Researcher: The target is the protein component of ribonuclease P from Rickettsia peacockii. The site is one face of a helix near its C-terminus, together with the neighbouring loops.

Target sequence: MSITSLKNQKEFELINKLGKKLHERYFILVIATKLPKIFLESKYNTFLGIKVSRKLSKKAVVRNKIKRRIRHLIRIIVSDSSFKAIKFAMIIIPRKGFEEINFSHLNYELSKVILRNM

The starting design, a 72-residue minibinder: PTQEEFDQAYEVHNRLQAEFVRIAEGQGRSPAFIKKFYLQFFKLFDNLVAAGKSKPEIIKALEEFKAAWVAQ

Predicted structure:
Amino acid sequence: MSITSLKNQKEFELINKLGKKLHERYFILVIATKLPKIFLESKYNTFLGIKVSRKLSKKAVVRNKIKRRIRHLIRIIVSDSSFKAIKFAMIIIPRKGFEEINFSHLNYELSKVILRNM
Amino acid sequence: PTQEEFDQAYEVHNRLQAEFVRIAEGQGRSPAFIKKFYLQFFKLFDNLVAAGKSKPEIIKALEEFKAAWVAQ
């Protein structure tokens, strides 16, 4: 199995507490590789939270479009079977300019940060 | 590389990586072995881009690296 969402605010707070916080030009990434039992017992390998600030856009439709783009991108990055036995959780917080970077370069930048911190 | 060359070379990197994983799984390689390749292969791509290499140079290096690991 591959990817699922963080289910509620308590899971977000837990990963934010446990994870390493990484500040990049186009996003902030919180990544946790040592996970509590509730995640280890899951059939999923990747647990994804997405926080899009109202400062980035006050329109919910725009924020939801950004969330869909991020979900699609992360699904592609983690679909490789090399991540099959590795469980990790992350929270992605897009920064200004996130939607302007082309897909290939954004994939590269996200992959780079994720791989460096596993 | 130019932006277009980068995009094309990165697509090749991702294709070669996926091919390697399939081959390595078929060879019975451990997840740890496959993870090690994955990390080093990405680092190779990153280093070649940082060094300003052209698309043909990057692709040749990626193919050679993958072939060496397949044969290992």

Modeller: All the structures and binding outcomes here are computed, not measured. I compare each mutant with the template, meaning the best design so far. Replacements are always in the binder.

Researcher: Would ordering Asp7 to Asn with Tyr38 to Lys give me a better binder than I have now?

Modeller: No, a predicted equivalent, so the template stays. In the binder's first helix, Asn7 rests against target Ser104 as Asp7 does. In the second, Tyr38 lies against target Asp80, Ser82, Phe83 and Leu115, whereas Lys38 forms a salt bridge with Asp80 and a hydrogen bond to Ser82. The polar contacts may make up for the lost ring.

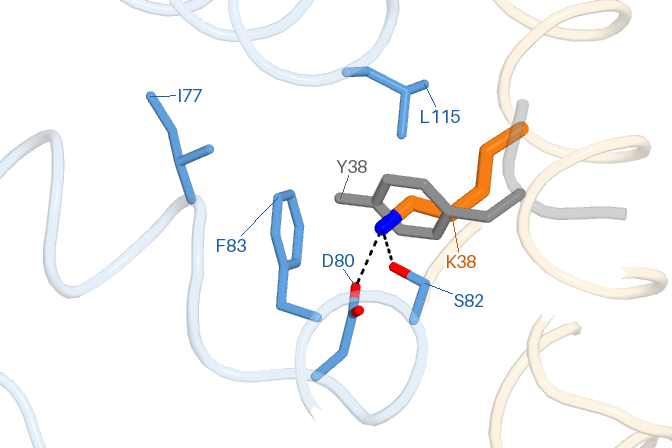
Tyr38 to Lys, with the old side chain gray, the new one orange, and target residues including Asp80, Ser82 and Phe83 blue. Throughout, dashed lines are the polar contacts of just the one model drawn; the discussion ignores those that don't recur across predictions.

Researcher: I'd welcome your opinion on whether Tyr38 to Lys alone pushes affinity up or down.

Modeller: Neither direction, the prediction suggests. Lys38 again pairs with target Asp80 and bonds to Ser82, and here it also reaches Leu115. On this template, aromatic packing and charge pairing look like an even trade.

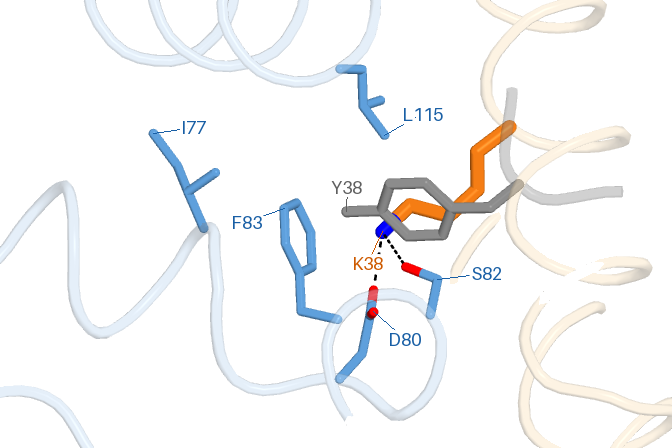
Tyr38 to Lys beside target Ile77, Asp80, Ser82, Phe83 and Leu115.

Researcher: Evaluate Gly26 to Ala with Tyr38 to Lys: better binder, worse binder, or equivalent?

Modeller: Equivalent, as modelled. Alanine generally suits a helix better than glycine, but neither keeps in contact with the target from position 26 in the first helix. Lys38 trades the ring's packing for a hydrogen bond to target Ser82.

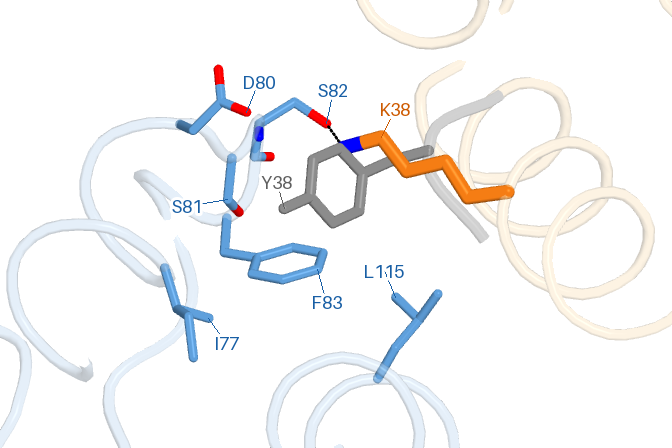
Tyr38 to Lys near target Asp80, Ser81, Ser82, Phe83 and Leu115.

Researcher: Would Tyr10 to Ala with Arg15 to Ser give me a better binder?

Modeller: No, it is predicted to be worse. Tyr10, in the first helix, hydrogen-bonds to target Asn107 and nestles against Asn107 and Tyr108. The mutant sits differently, with Ala10 against target His23. Position 15 has no lasting contact either way, so I suspect the missing ring, though the replacements come together.

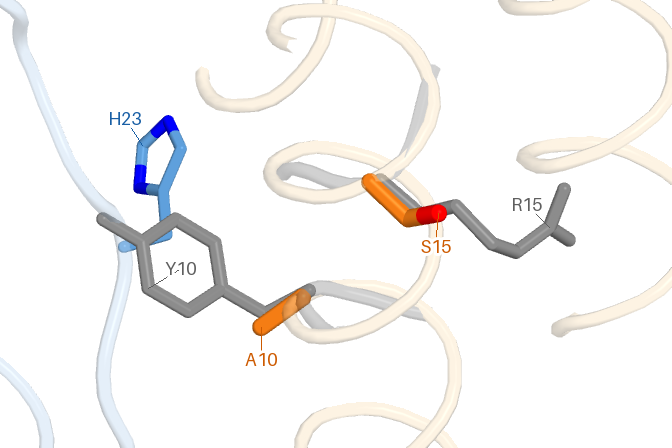
Tyr10 to Ala and Arg15 to Ser with target His23, the template overlaid on the mutant's pose.

Researcher: Does Tyr10 to Leu with Phe45 to Met push affinity up or down?

Modeller: Far down, in the prediction. Tyr10 and Phe45 meet target Tyr108 from the first and second helices respectively. The mutant cannot be placed reliably, so I can't describe new contacts or divide the blame.

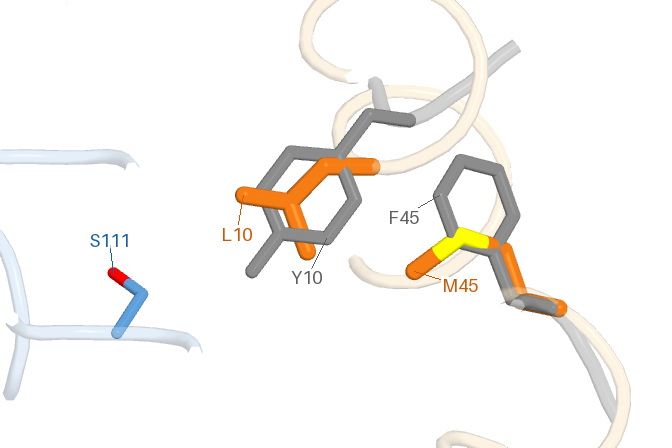
Tyr10 to Leu and Phe45 to Met with target Ser111, the template overlaid on the mutant's pose.

Researcher: Evaluate Lys35 to Arg: better, worse, or equivalent?

Modeller: A better predicted binder, and it becomes the template. Both side chains reach from the second helix to target Ile86. Arginine keeps the positive charge and has a broader, flatter tip that might fit this loop better, but the unchanged contact doesn't explain the gain.

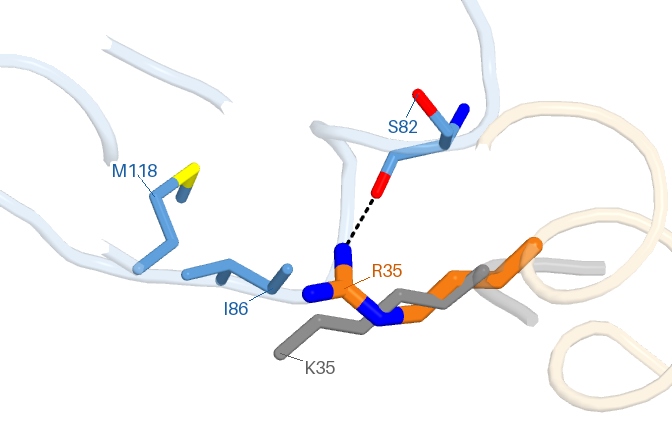
Lys35 to Arg beside target Ser82, Ile86 and Met118.

Researcher: Would ordering Tyr10 to Gln improve on that?

Modeller: No, expect a far worse binder, with no dependable placement. Glutamine can hydrogen-bond, but it lacks the ring that Tyr10 lays against target Asn107 and Tyr108. This lone replacement ties the loss to position 10 and suggests that polarity is not enough there.

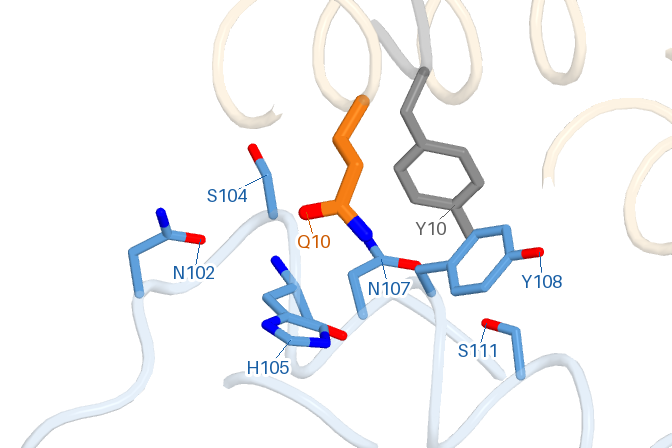
Tyr10 to Gln among target Ser104, His105, Asn107 and Tyr108.

Researcher: What is your opinion of Asp7 to Thr: affinity up or down?

Modeller: Neither, as computed. Thr7 still touches target Ser104 but loses the hydrogen bond that Asp7 makes to target Asn102 in this template. That bond appears dispensable, though with no gain Asp7 stays.

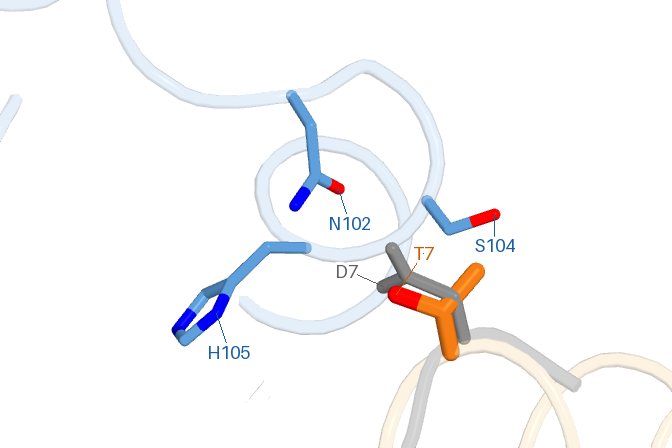
Asp7 to Thr beside target Asn102, Ser104 and His105.

Researcher: Evaluate Leu39 to Trp with Phe42 to Trp.

Modeller: A far worse binder, by prediction. In the second helix, Leu39 touches target Leu115, while Phe42 sits among target Tyr108, Ser111, Lys112 and Leu115. The mutant has no convincing bound arrangement. The bulkier rings may overcrowd this patch, and either could be responsible.

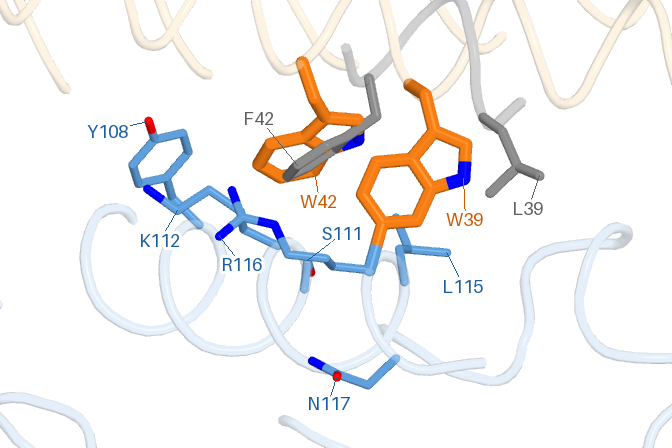
Leu39 to Trp and Phe42 to Trp near target Tyr108, Lys112, Leu115 and Arg116.

Researcher: Would Glu11 to Ala with Ile34 to Leu give me a better binder?

Modeller: Yes, a far better one in the prediction, and both replacements enter the template. In the second helix, Ile34 only grazes target Ser81, whereas Leu34 settles against Ser81 and Ser82. Binder Gln17 also gains a hydrogen bond to target Asp80, and binder Pro31 meets target Lys84. Leucine's shape may fit the loop better. Position 11 has no sustained contact, but alanine could steady the first helix, so neither gets sole credit.

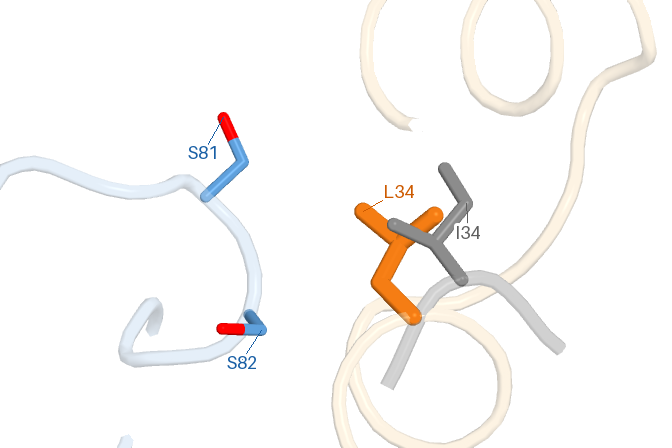
Ile34 to Leu beside target Ser81 and Ser82.

Researcher: Which way does Tyr10 to Ser with Pro31 to Asp push affinity?

Modeller: Sharply down, as modelled. The binder relocates: Ser10 meets target His23 instead of Asn107 and Tyr108, and position 31 exchanges target Lys84 for a salt bridge with target Lys34. A new charge pair elsewhere apparently cannot make up for the original fit.

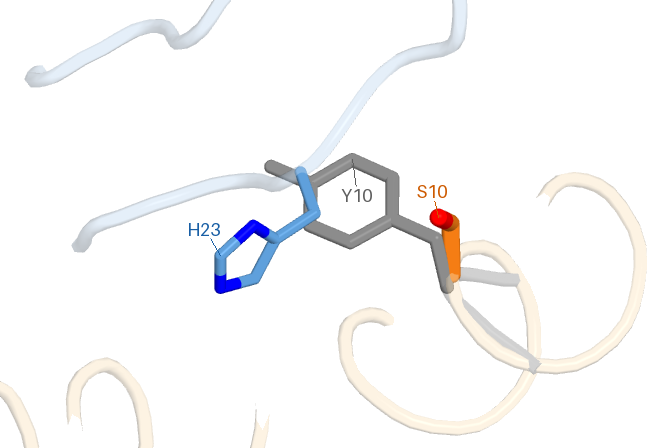
Tyr10 to Ser with target His23, the template overlaid on the mutant's pose.

Researcher: Evaluate Phe6 to Leu with Gln17 to Leu: better, worse, or equivalent?

Modeller: Slightly better in predicted binding, so both are carried forward. These first-helix positions lose their partners: target His105 and Tyr108 for Phe6, and target Asp80 for Gln17. Neither leucine holds a contact, and binder Tyr10 moves its hydrogen bond from target Asn107 to His105. The contacts don't clearly account for the small gain.

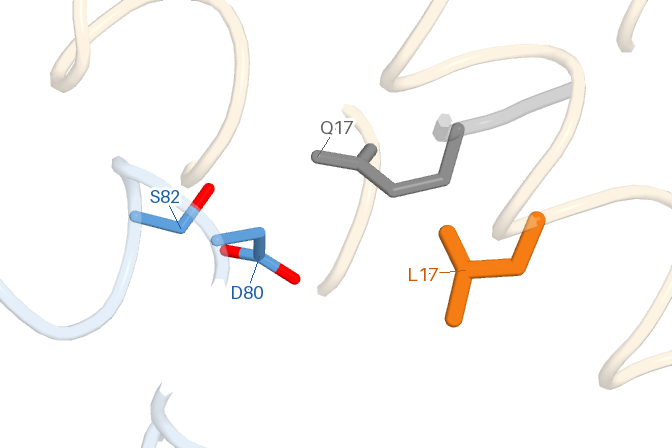
Gln17 to Leu near target Asp80 and Ser82.

Researcher: Would ordering Ala11 to Glu with Arg35 to Lys give me a better binder?

Modeller: No, a predicted equivalent, so Ala11 and Arg35 stay. Position 11 just brushes target Ser104 either way. Arg35 touches target Leu115 and bonds to its backbone, while Lys35 bonds to the backbone of target Met118. Arginine's advantage may depend on context, and the result hints that Leu34 matters more than Ala11 in their joint gain.

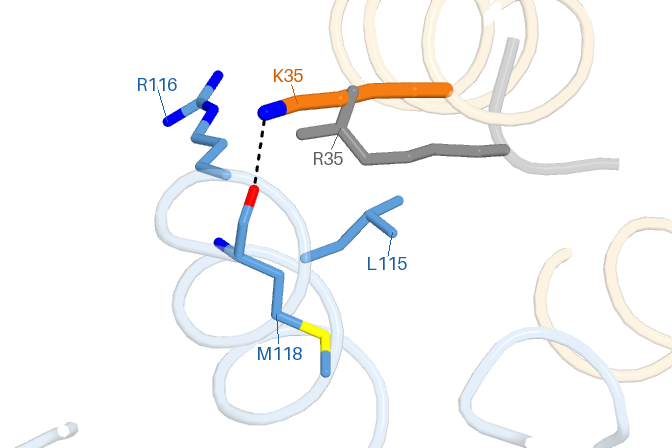
Arg35 to Lys beside target Leu115, Arg116 and Met118.

Researcher: I'd welcome your view on Tyr10 to Gly with Phe42 to Ser: up or down?

Modeller: Predicted affinity goes a long way down. Tyr10 now covers target Ser104, His105 and Tyr108, and Phe42 covers target Tyr108, Ser111 and Lys112. Without those rings, no trustworthy placement emerges. Such small residues probably leave the target helix uncovered, and glycine may also loosen the binder's own helix.

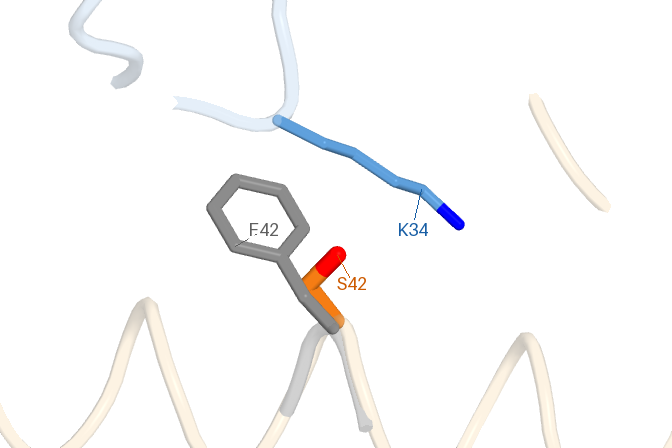
Phe42 to Ser with target Lys34, the template overlaid on the mutant's pose.

Researcher: Evaluate Ala11 to Ser with Phe45 to Leu.

Modeller: A worse binder, as computed. Ser11 skims target Ser104 as alanine does, and Leu45 still meets target Tyr108. Elsewhere, binder Val21, Glu25 and Arg35 lose contacts with target Asp80, Ser81 and Leu115 respectively. A subtle shift in seating is plausible, but I can't assign it to either replacement.

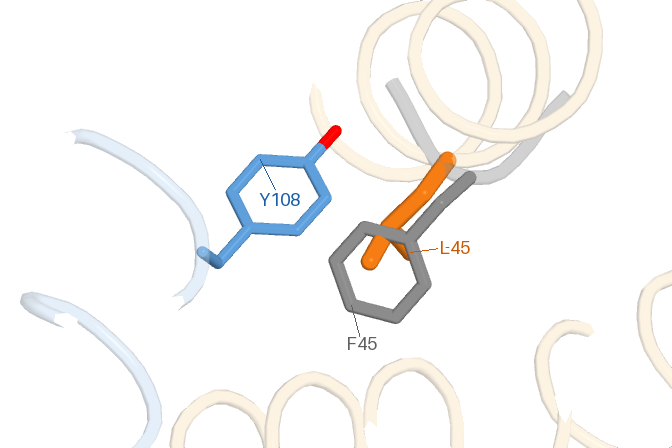
Phe45 to Leu beside target Tyr108.

Researcher: Would Leu34 to Ala with Asp46 to Gln improve my binder?

Modeller: No, it is expected to be far worse, and its position on the target is uncertain. Asp46, in the second helix, hydrogen-bonds to target Tyr108 and forms salt bridges with target Lys112 and Arg116, which neutral glutamine cannot do. Leu34 only lightly touches target Ser81 and Ser82 in this template. Lost charge is a likely cause, but shortening Leu34 could contribute.

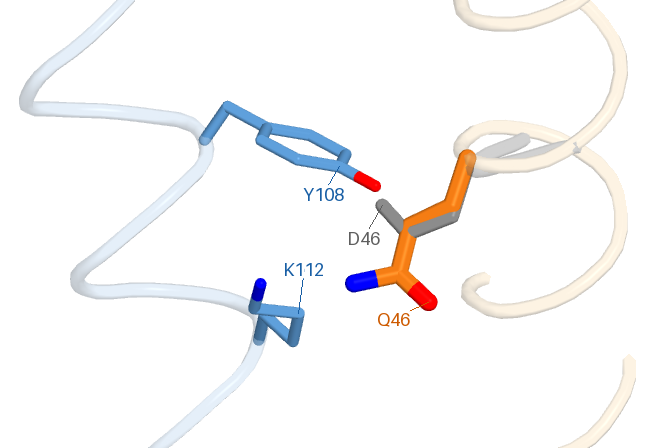
Asp46 to Gln with target Tyr108 and Lys112, the template overlaid on the mutant's pose.

Researcher: Does Tyr10 to Ala with Tyr38 to His move affinity up or down?

Modeller: Far down, by prediction, with no reliable arrangement to inspect. Alanine removes the ring facing the target helix, and histidine may not reproduce Tyr38's hydrogen bond to target Asp80 or its packing there and against Ser82, Phe83 and Leu115. The loss fits the other Tyr10 mutants, leaving histidine's share unknown.

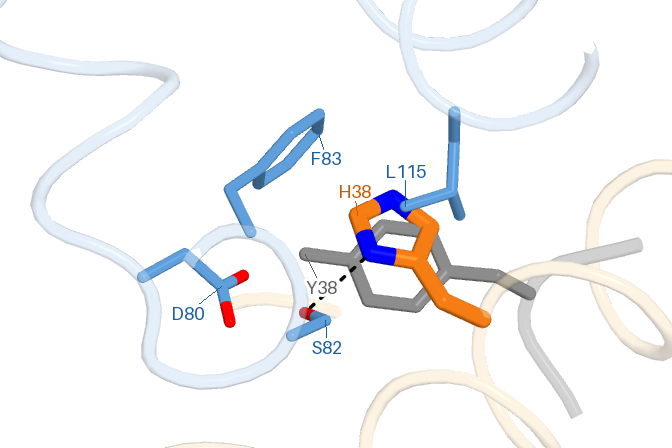
Tyr38 to His among target Asp80, Ser82, Phe83 and Leu115.

Researcher: Evaluate Tyr38 to Lys with Phe45 to Met: better, worse, or equivalent?

Modeller: Better in the prediction, and this becomes the template. Lys38 turns the hydrogen bond with target Asp80 into a salt bridge, bonds to Ser82 and still touches Leu115. Flexible Met45 keeps phenylalanine's contact with target Tyr108, and binder Arg35 moves its hydrogen bond from the backbone of target Leu115 to that of Ser82. Lys38 alone makes no difference on the starting design, so the gain could reflect Met45, the pairing or the changed template.

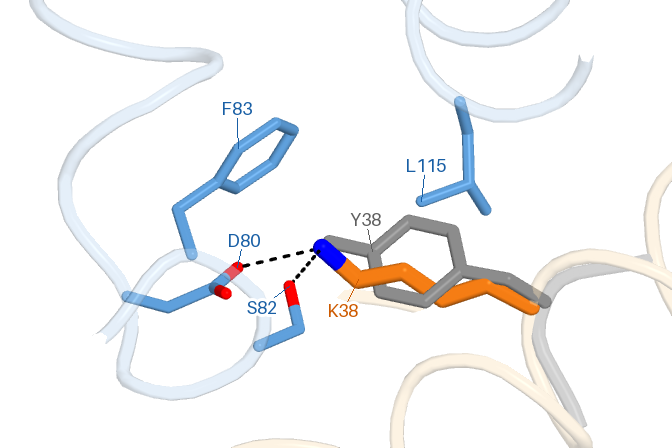
Tyr38 to Lys among target Asp80, Ser82, Phe83 and Leu115.

Researcher: Would ordering Asp7 to Val with Pro31 to Glu give me a better binder?

Modeller: No, a worse one, as modelled. Asp7 touches target Asn102, and Pro31, at the start of the second helix, rests on target Ser81 and Ser82. The mutant docks differently, with Val7 against target Ile76, Ser79 and Asp80, and Glu31 without a regular partner. Hydrophobic valine may favor another patch, or losing proline may disturb the fit at the loop.

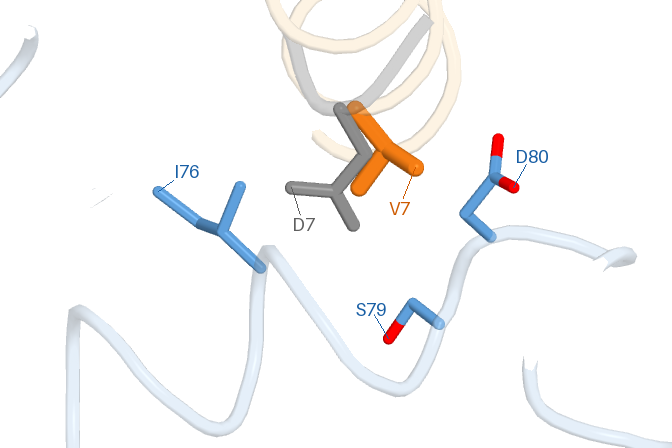
Asp7 to Val with target Ile76, Ser79 and Asp80, the template overlaid on the mutant's pose.

Researcher: Which design is best overall?

Modeller: The one carrying Phe6 to Leu, Glu11 to Ala, Gln17 to Leu, Ile34 to Leu, Lys35 to Arg, Tyr38 to Lys and Phe45 to Met. It is predicted to bind far better than the start, with a confidently modelled interface.

Its sequence: PTQEELDQAYAVHNRLLAEFVRIAEGQGRSPAFLRKFKLQFFKLMDNLVAAGKSKPEIIKALEEFKAAWVAQ

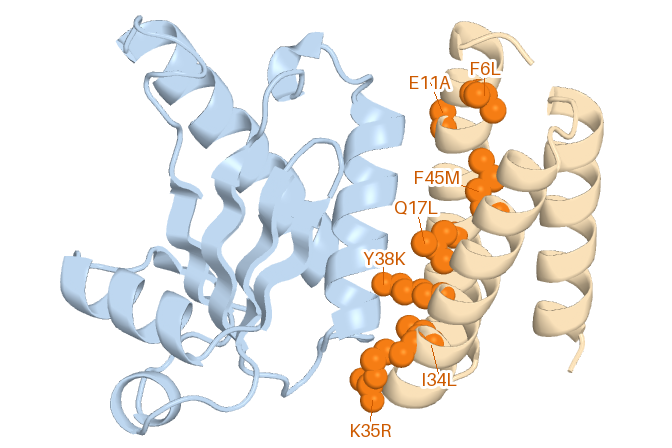
The whole final complex, with the target pale blue, the binder pale orange and side chains that differ from the start as orange spheres.

Researcher: What does this target want from a binder?

Modeller: Along the target helix, the predictions favor surrounding its Tyr108 with binder Tyr10, Phe42 and a hydrophobic side chain at 45, either methionine or phenylalanine. They also favor leucine at binder position 39 against target Leu115, and an acid at binder position 46 facing target Lys112 and Arg116. The case for Tyr10 is firmest, since the others change only in pairs.

At the target loop around Asp80 and Ser82, they favor a binder with proline at 31, leucine at 34 and a long positive side chain at 35, where arginine sometimes has the edge. Binder position 38 suits a residue that can both pack and bond to target Asp80, with lysine in the best design. Binder position 7 accepts several small polar residues.

The predictions argue against any of the tested replacements for Tyr10, against tryptophans together at 39 and 42, and against neutralizing Asp46 while trimming Leu34. Binder Ser42, Leu45, Val7 and acids at 31 also call for caution, though each appears only alongside another replacement.